Researcher: This site poses a mixed problem. Greasy and aromatic side chains lie beside acidic ones, with exposed backbone between them, so a binder has to fill nonpolar surface without stranding charge. The target is the RTX toxin-activating lysine-acyltransferase from unclassified Roseateles, and the starting binder is a nanobody. Numbering runs sequentially along each chain.

Target sequence: MKGEADVNHRRANEDIGAMVRFAGARPSHGGTSLARFSHALSFAHGLGQTKVFYNGFGQCTGFVVWALLVPDVERRVIRTKRLELHDFEWNEGDSLWIIDFLTRPGSLRPALEYMRDELFKDYRTVSYGRNRNGELVFKRAGRDSKSAFWSSAGDPSREGT

Starting nanobody: QVQLVESGGGLVQAGGSLRLSCAASGSDFSISVMGWYRQAPGKQRELVAAITSTGITYYADSVKGRFTISRDNAKNTVYLQMNSLKPGDTAVYYCNLREMRGARVVRYWGQGTQVTVSS

Predicted starting complex, target first:
């Protein structure tokens, strides 16, 4: 990135299109409503709560979408096991939640390093859902945990013991 | 430094209309959310309406169909058109700006403007 004040902007359609095409090619998103998914992506993008990763050739290698929730919304999400937000809920609070995060093989570590060290550097915890045998299971990981989300690359003591 | 200047409040008869304005200064609004909250005596502040820099809107259920939020990005100004006003809309209305700094949200508030709806 140049230090010039006139910064090249990625158009919203390019980013949203990249995310939709990337997710649509994945089995994990095969049953996702196009209308609901594209609305959520467009809304989060308009808030500045998406990051699309591009390689040096301009190809999408992944993306992350996040929200900042208040405790009441967190409790509802956990109780219902549905990570579905009304439009105004996306940044009401301060609790970091990963709404969606996908990478191509080989791009996971660089994306996690960027998220840990730059994008979310001011957060001590992150919450996210994982699909486990058809059920959504939520996890909250602190920086002191052995969670893969926060662990440093190349730490030999980070075996799953 | 972000500052928010509100105007347009006042006293109005039930069924009447008011238009609130809030001019924002001192921020790059390319990723901001602006909106209106209200607080009636003895109640907690509640979201009324919000609008993104790209024009995506949302409304509280209690005001849908009666209130319209709009934004003029060239003037960094948000408006709330309030029609079919009811006594229950009586409150202090606060302009709000939320902006993302990286992955953190920073929030700014106006001084508030009183809206009073008489029956």
């Amino acid at each position: 990135m140049k230090g010039e004040a006139d910064v090249n902007h990625r158009r919203a359609n390019e980013d949203i299109g990249a995310m939709v095409r990337f997710a649509g090619a994945r089995p994990s998103h095969g049953g996702t409503s196009l209308a609901r998914f594209s609305h959520a992506l467009s809304f989060a993008h308009g808030l500045g709560q998406t990051k699309v990763f591009y390689n040096g050739f301009g190809q999408c290698t992944g993306f992350v979408v996040w929200a900042l929730l208040v405790p009441d919304v967190e409790r509802r999400v956990i109780r219902t096991k549905r990570l579905e937000l009304h439009d105004f809920e996306w940044n009401e609070g301060d609790s970091l939640w990963i709404i969606d995060f996908l990478t191509r093989p080989g791009s996971l570590r660089p994306a996690l390093e960027y998220m840990r060290d730059e994008l979310f550097k001011d957060y001590r915890t992150v919450s996210y859902g994982r699909n486990r045998n058809g059920e959504l299971v939520f996890k909250r990981a602190g920086r002191d945990s052995k969670s893969a989300f926060w662990s440093s690359a190349g730490d030999p003591s980070r075996e799953g013991t | 430094q972000v500052q928010l200047v509100e105007s347009g409040g006042g006293l109005v008869q039930a069924g009447g209309s008011l238009r609130l304005s809030c001019a924002a200064s001192g921020s790059d609004f390319s990723i901001s959310v602006m909106g209106w909250y209200r607080q009636a005596p003895g109640k907690q502040r509640e979201l009324v309406a919000a609008i993104t820099s790209t024009g995506i809107t949302y409304y509280a259920d209690s005001v849908k169909g009666r209130f319209t939020i709009s934004r003029d990005n060239a003037k960094n100004t948000v408006y709330l058109q309030m029609n079919s006003l009811k006594p229950g809309d009586t409150a202090v209305y606060y302009c709000n700006l939320r902006e993302m700094r990286g992955a953190r949200v920073v929030r700014y508030w106006g001084q508030g403007t009183q809206v009073t709806v008489s029956s």

Modeller: Everything here, structures and outcomes alike, is computed by a prediction model, and no experiment has tested it. In the starting model, the binder's CDR3 does much of the work. Its Arg98 and Arg107 reach target Asn91, Gly93 and Asp94, while Met100, Ala103 and Val105 cover target Gln49, Trp66, Leu68, Leu119 and Phe120. CDR2 Tyr58 packs against target Phe43, Asp87 and Phe88.

Researcher: Take the first variant, with two CDR3 mutations, R98Y and G102S. Briefly: what happens to binding?

Modeller: The pair is predicted to impair it, so the parent stays as it is. Arg98 hydrogen-bonds to the side chain and backbone of target Asn91 and packs against it. Gly102 only grazes target Trp66. Neither replacement is placed reliably. Losing Arg98's polar contacts may contribute, but the two mutations aren't separated.

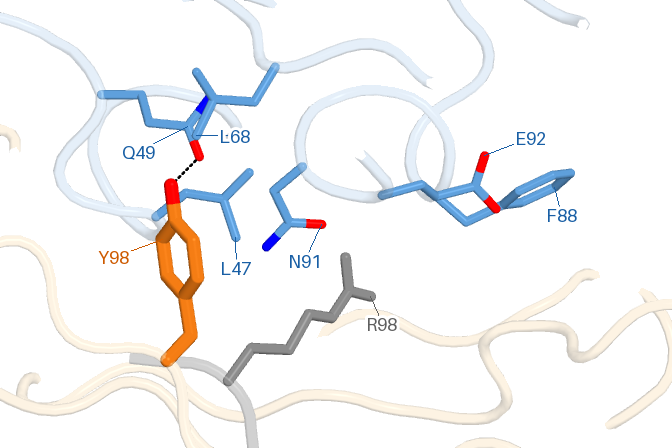
R98Y beside target residues Leu47, Gln49, Leu68, Phe88, Asn91 and Glu92, with the old side chain gray, the new one orange and the target blue. Dashes in these pictures mark polar contacts in a single prediction; the text follows the consensus of the predictions, so the two can differ.

Researcher: Next, R98Q with A103G, both in CDR3. Would you expect them to destabilise the complex?

Modeller: No, the complex is predicted to be more stable, and both mutations are carried forward. Gln98 keeps a hydrogen bond to target Asn91. Ala103 packs on target Trp66, Leu119 and Phe120; Gly103 gives up that packing but forms a backbone-to-backbone hydrogen bond with Leu119 and keeps its backbone bond to Tyr123. The binder also shifts, bringing CDR1 Ser30 into contact with target Glu4 and Asn8. Glycine's small size may allow the closer backbone approach, though the gain belongs to the pair.

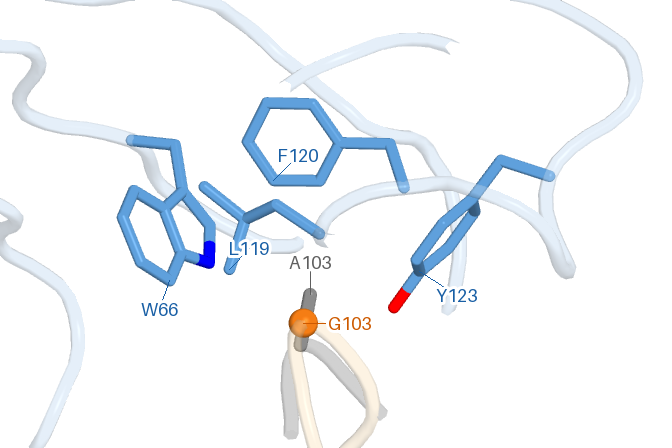
A103G beside target residues Trp66, Leu119, Phe120 and Tyr123.

Researcher: The parent now has Gln98 and Gly103. What is the verdict on R107H, near the end of CDR3?

Modeller: Strongly detrimental, by prediction; the parent is kept. Arg107's side chain hydrogen-bonds to the backbone of target Asn91, and His107 has no dependable position. Histidine is shorter and less reliably charged, which probably suits this acidic neighbourhood less well.

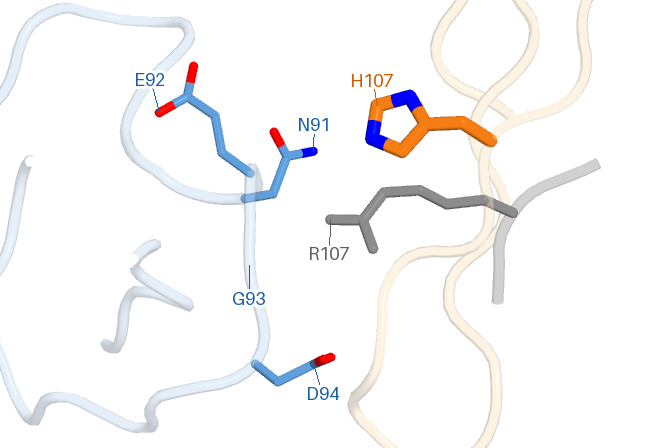
R107H beside target residues Asn91, Glu92, Gly93 and Asp94.

Researcher: Now a triple variant: I56M in CDR2, with G103S and R107W in CDR3. Does it bind more tightly than the parent?

Modeller: No, far less tightly, according to the model, and none of the three is kept. Ile56 packs on target Ser42 and Phe43, Gly103 makes its backbone bonds to Leu119 and Tyr123, and Arg107 holds the backbone of Asn91. All three new side chains are poorly resolved. Tryptophan lacks arginine's charge, a plausible handicap, but the loss can't be assigned to one mutation.

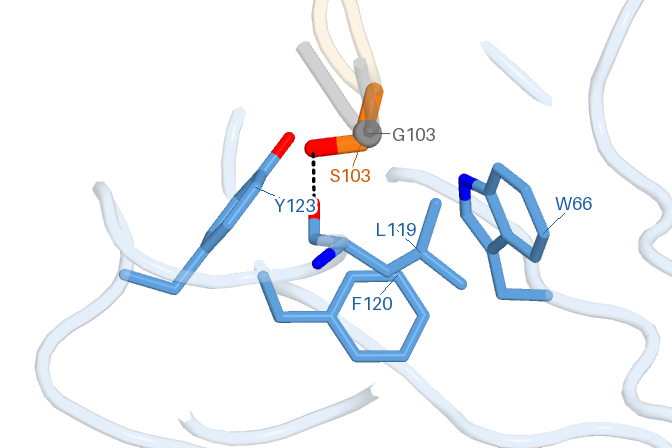
G103S beside target residues Trp66, Leu119, Phe120 and Tyr123.

Researcher: With respect to the target, is F29S, in CDR1, predicted to improve on the parent?

Modeller: No, it is predicted to be a large step backward, and Phe29 stays. The interface doesn't explain why: Phe29 has no steady contact with the target, and Ser29 isn't placed with confidence. Perhaps the large nonpolar ring supports the loop from within the binder, which a small polar serine could not do.

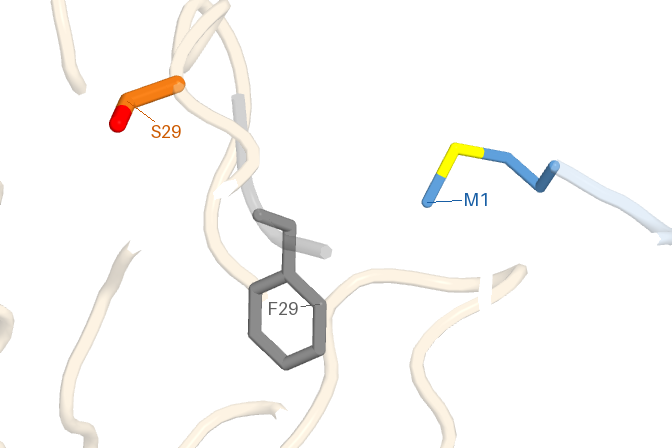
F29S, with the variant laid onto the earlier design's pose, beside target residue Met1.

Researcher: G103N tests position 103 alone. Briefly, what does it do to binding?

Modeller: It impairs it severely, by prediction, so Gly103 remains. The parent's glycine sits close enough for backbone hydrogen bonds with target Leu119 and Tyr123. Asn103 can't be positioned reliably. The likely reason is size: a side chain here needs room that the close backbone contact doesn't leave.

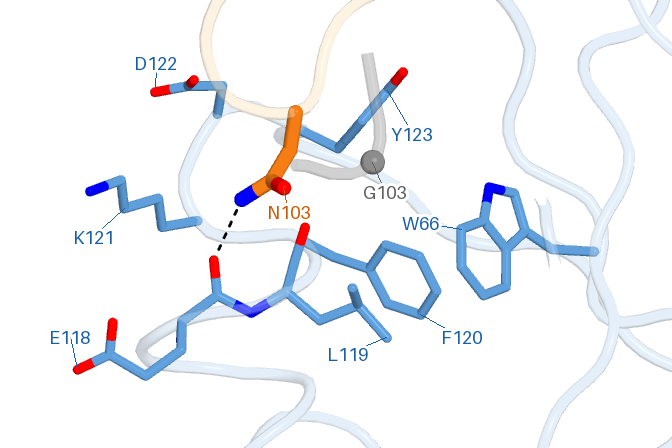
G103N beside target residues Trp66, Glu118, Leu119, Phe120, Lys121, Asp122 and Tyr123.

Researcher: Would you expect R104A, the next residue along CDR3, to destabilise the complex?

Modeller: Yes, the model expects it to be much less stable, and Arg104 is retained. Arg104 packs on target Asp122 and forms a salt bridge with it. Ala104 touches only Tyr123. With no other mutation present, losing the positive charge opposite an acid is a reasonable explanation.

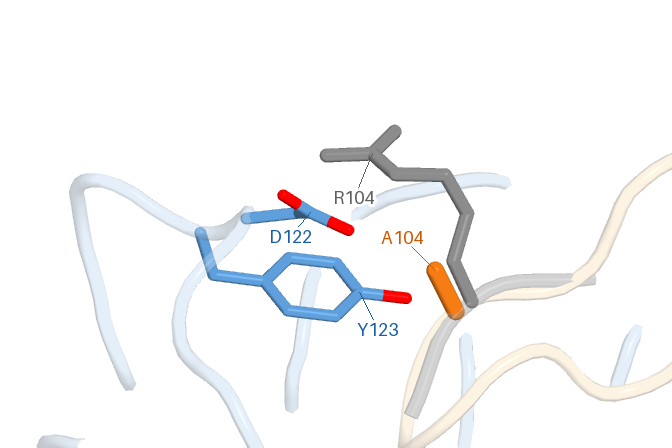
R104A beside target residues Asp122 and Tyr123.

Researcher: What about T52V and Y58H in CDR2, together with V105I in CDR3?

Modeller: The predicted verdict is heavily detrimental; the parent doesn't change. Thr52 packs on target Phe43 and Gly46, Tyr58 on Asp87 and Phe88, and Val105 on Leu68. None of the replacements settles into a trustworthy position. Histidine offers a smaller aromatic surface than tyrosine, which may matter beside Phe88, but the individual effects remain unknown.

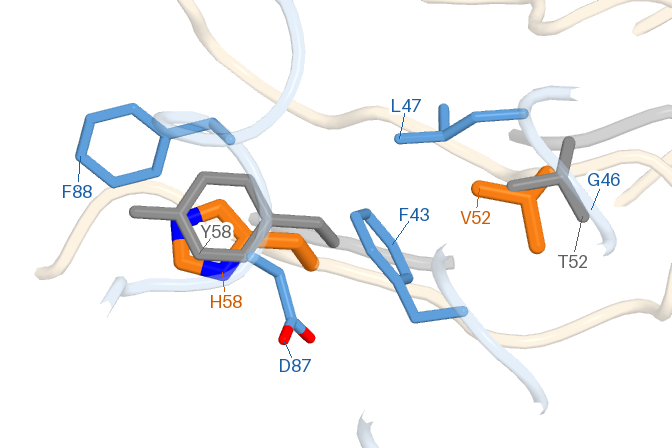
Y58H and T52V beside target residues Phe43, Gly46, Leu47, Asp87 and Phe88.

Researcher: Does M100W, in CDR3, bind more tightly than the parent?

Modeller: No, it is predicted to bind far less tightly, so Met100 stays. Methionine packs on target Gly48 and Gln49, whereas the tryptophan has no clear placement. Its ring system is bulkier and more rigid than methionine's flexible chain, and probably fits this spot poorly.

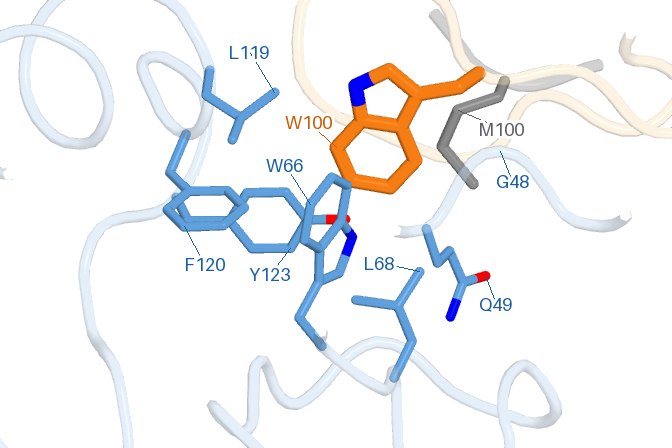
M100W beside target residues Gly48, Gln49, Trp66, Leu68, Leu119, Phe120 and Tyr123.

Researcher: Would you kindly say whether G55D, in CDR2, is predicted to improve on the parent?

Modeller: Yes, it is a large improvement in the predictions, and Asp55 is carried forward. Gly55 has no steady target contact; Asp55 comes just within reach of target His9. Neighbouring Thr54 loses its backbone hydrogen bond to that histidine. An acid near a histidine can be favourable, but such a slight contact doesn't fully account for so large a gain.

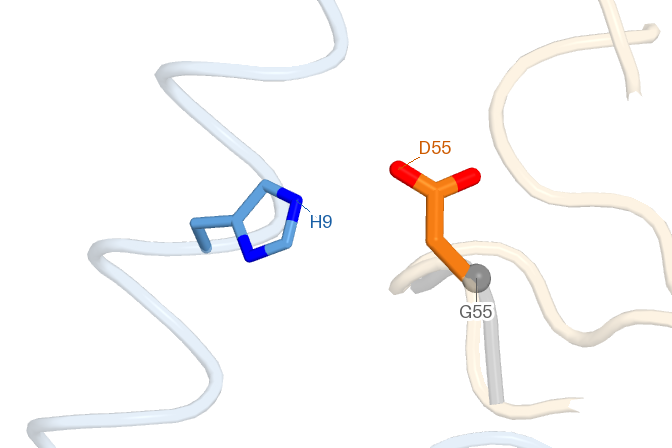
G55D beside target residue His9.

Researcher: With Asp55 in the parent, briefly, how do the CDR3 mutations Q98Y and M100W together affect binding?

Modeller: They impair it badly, by prediction, and neither is adopted. Gln98 hydrogen-bonds to target Asn91, and Met100 packs on Gly48 and Gln49. Both new aromatic side chains lack a reliable position. Tryptophan's bulk at 100 is again a likely problem; this pair doesn't show what Tyr98 would do alone.

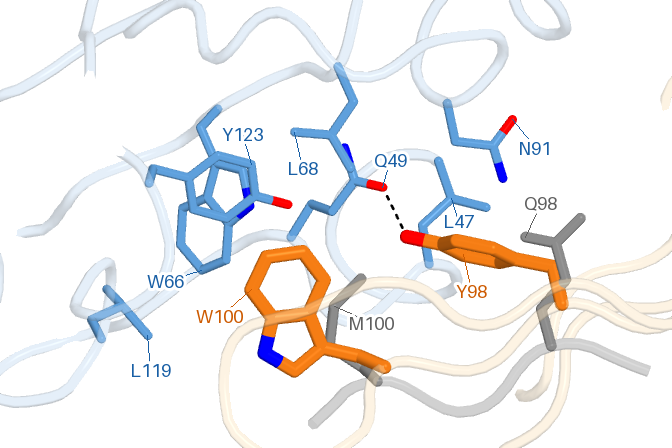
M100W and Q98Y beside target residues Leu47, Gln49, Trp66, Leu68, Asn91, Leu119 and Tyr123.

Researcher: Would T54Y in CDR2 and V105Y in CDR3 destabilise the complex?

Modeller: Yes, a large loss of stability is predicted, and the parent is unchanged. Thr54 packs on target Asn8 and Val105 on Leu68, both with compact side chains. The model is unsure where either tyrosine goes. Crowding is a plausible cause, though it could arise at either position or both.

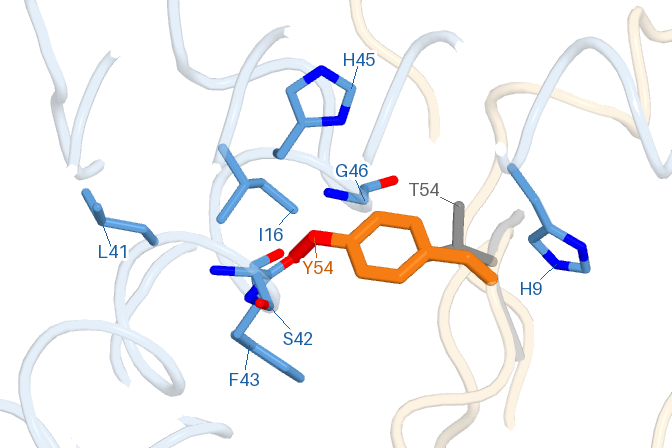
T54Y beside target residues His9, Ile16, Leu41, Ser42, Phe43, His45 and Gly46.

Researcher: Verdict on I31L, in CDR1?

Modeller: Neutral, by prediction, so the parent keeps Ile31. Both side chains only brush target Asn8. Leucine and isoleucine match in size and nonpolar character, which fits the lack of change.

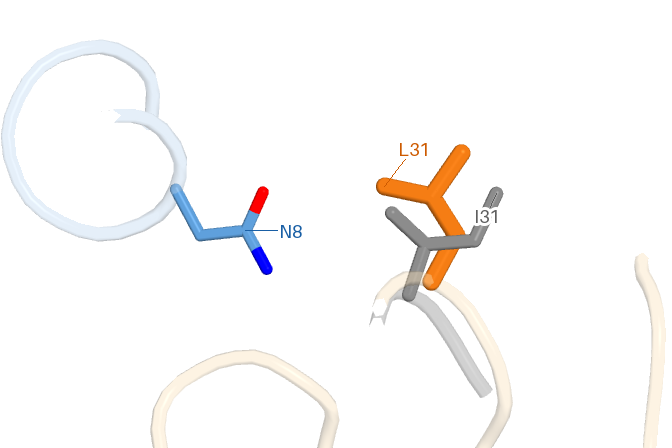
I31L beside target residue Asn8.

Researcher: Consider D28E in CDR1, D55Y in CDR2 and R104K in CDR3. Does that variant bind more tightly than the parent?

Modeller: No, it is predicted to bind far less tightly, and all three are dropped. Asp28 lies near the like-charged target Glu4, and Glu28 has no steady contact. Tyr55 actually packs more fully, on target Ala5 and His9, than Asp55 does. Lys104 touches Tyr123 but loses Arg104's packing and salt bridge with Asp122. That lost pairing may contribute, but the mutations can't be disentangled. More contact at 55 plainly doesn't rescue the set.

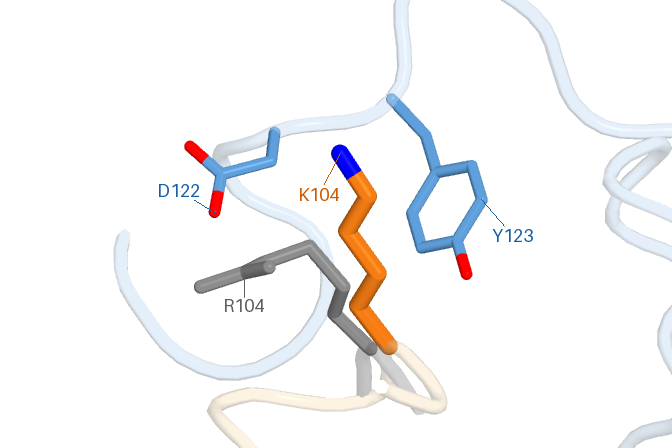
R104K beside target residues Asp122 and Tyr123.

Researcher: Now V33A in CDR1, with Q98Y and V105P in CDR3. Is this predicted to be an improvement on the parent?

Modeller: Yes, an improvement is predicted, and all three are carried forward. Ala33 touches target Gly46 and Leu47 only lightly, where Val33 packs on Leu47. Tyr98 exchanges Gln98's bond to Asn91 for packing on Leu47 and Asn91 and a hydrogen bond to Gln49. Pro105 still covers Leu68. CDR2 Ser53 gains hydrogen bonds to the backbone of Gly46, while Arg104 loses its salt bridge with Asp122. Tyrosine's mix of aromatic surface and polar hydroxyl suits its new surroundings, but the gain is shared by three mutations.

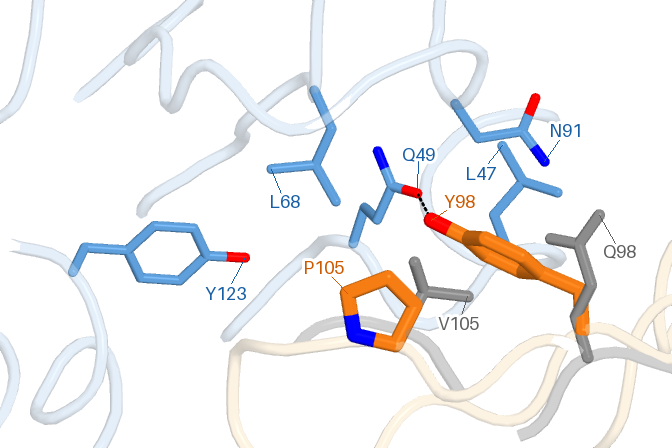
Q98Y and V105P beside target residues Leu47, Gln49, Leu68, Asn91 and Tyr123.

Researcher: Against that new parent, briefly, what do T54S in CDR2 and G103D in CDR3 do to binding?

Modeller: They impair it greatly, by prediction, and the parent stands. Thr54 packs on target Asn8 and His9; Gly103 keeps its backbone bonds to Leu119 and Tyr123. Neither new side chain is confidently located. Aspartate adds bulk where glycine sits close, a likely cost, though T54S may also contribute.

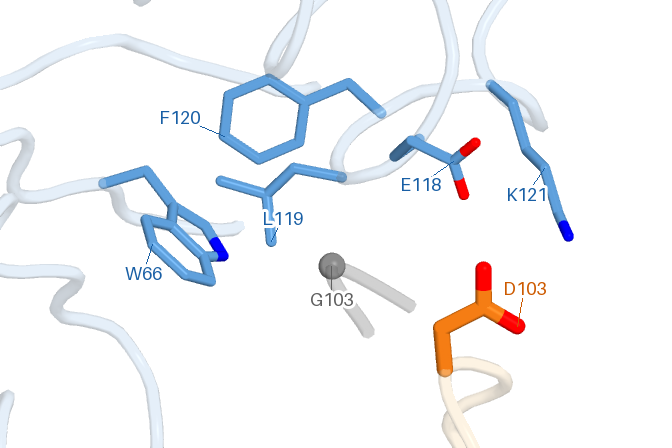
G103D, with the variant laid onto the earlier design's pose, beside target residues Trp66, Glu118, Leu119, Phe120 and Lys121.

Researcher: Which design is the overall best, then?

Modeller: It is the parent from that last comparison, carrying V33A, G55D, R98Y, A103G and V105P relative to the start. It is predicted to be far better than the starting nanobody.

Final nanobody: QVQLVESGGGLVQAGGSLRLSCAASGSDFSISAMGWYRQAPGKQRELVAAITSTDITYYADSVKGRFTISRDNAKNTVYLQMNSLKPGDTAVYYCNLYEMRGGRPVRYWGQGTQVTVSS

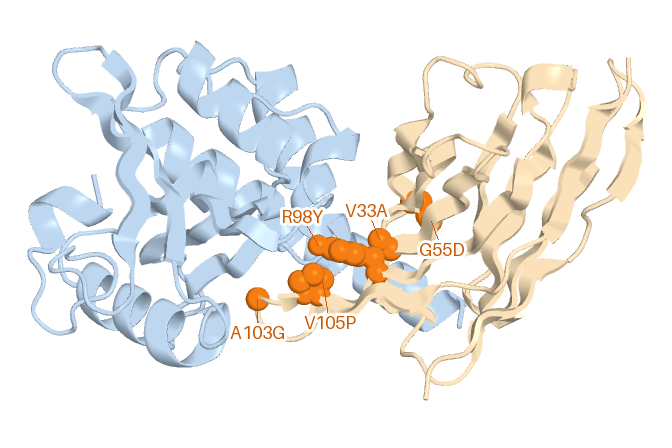
The whole final complex, with the target pale blue, the binder pale orange and the side chains that differ from the start shown as orange spheres.

Researcher: What does this target want from a binder?

Modeller: The predictions favor glycine at 103, close against the backbone of target Leu119 and Tyr123. Asparagine fails there alone, and serine and aspartate fail in combinations. They favor arginine at 104, beside Asp122: alanine alone is much worse, and lysine appears only in a losing set. Arginine also suits 107, where it reaches the backbone of Asn91 and Gly93 and pairs with Asp94; histidine alone is much worse.

Keep flexible methionine at 100 and avoid tryptophan. At 105, a compact nonpolar residue, valine or proline, covers Leu68; isoleucine and tyrosine appear only in losing combinations. Tyrosine at 98 depends on its company, losing in two sets and winning in one.

In CDR2, favor aspartate at 55, near His9. Threonine at 52 and 54, isoleucine at 56 and tyrosine at 58 line the contact with Asn8, His9, Phe43 and Phe88, and no variant that changes them improves the prediction, though each was changed only alongside others. Keep Phe29 too, despite its lack of steady target contact. Above all, avoid adding bulk where the backbones meet or removing positive charge beside the acids, and don't assume that more contact means a better binder.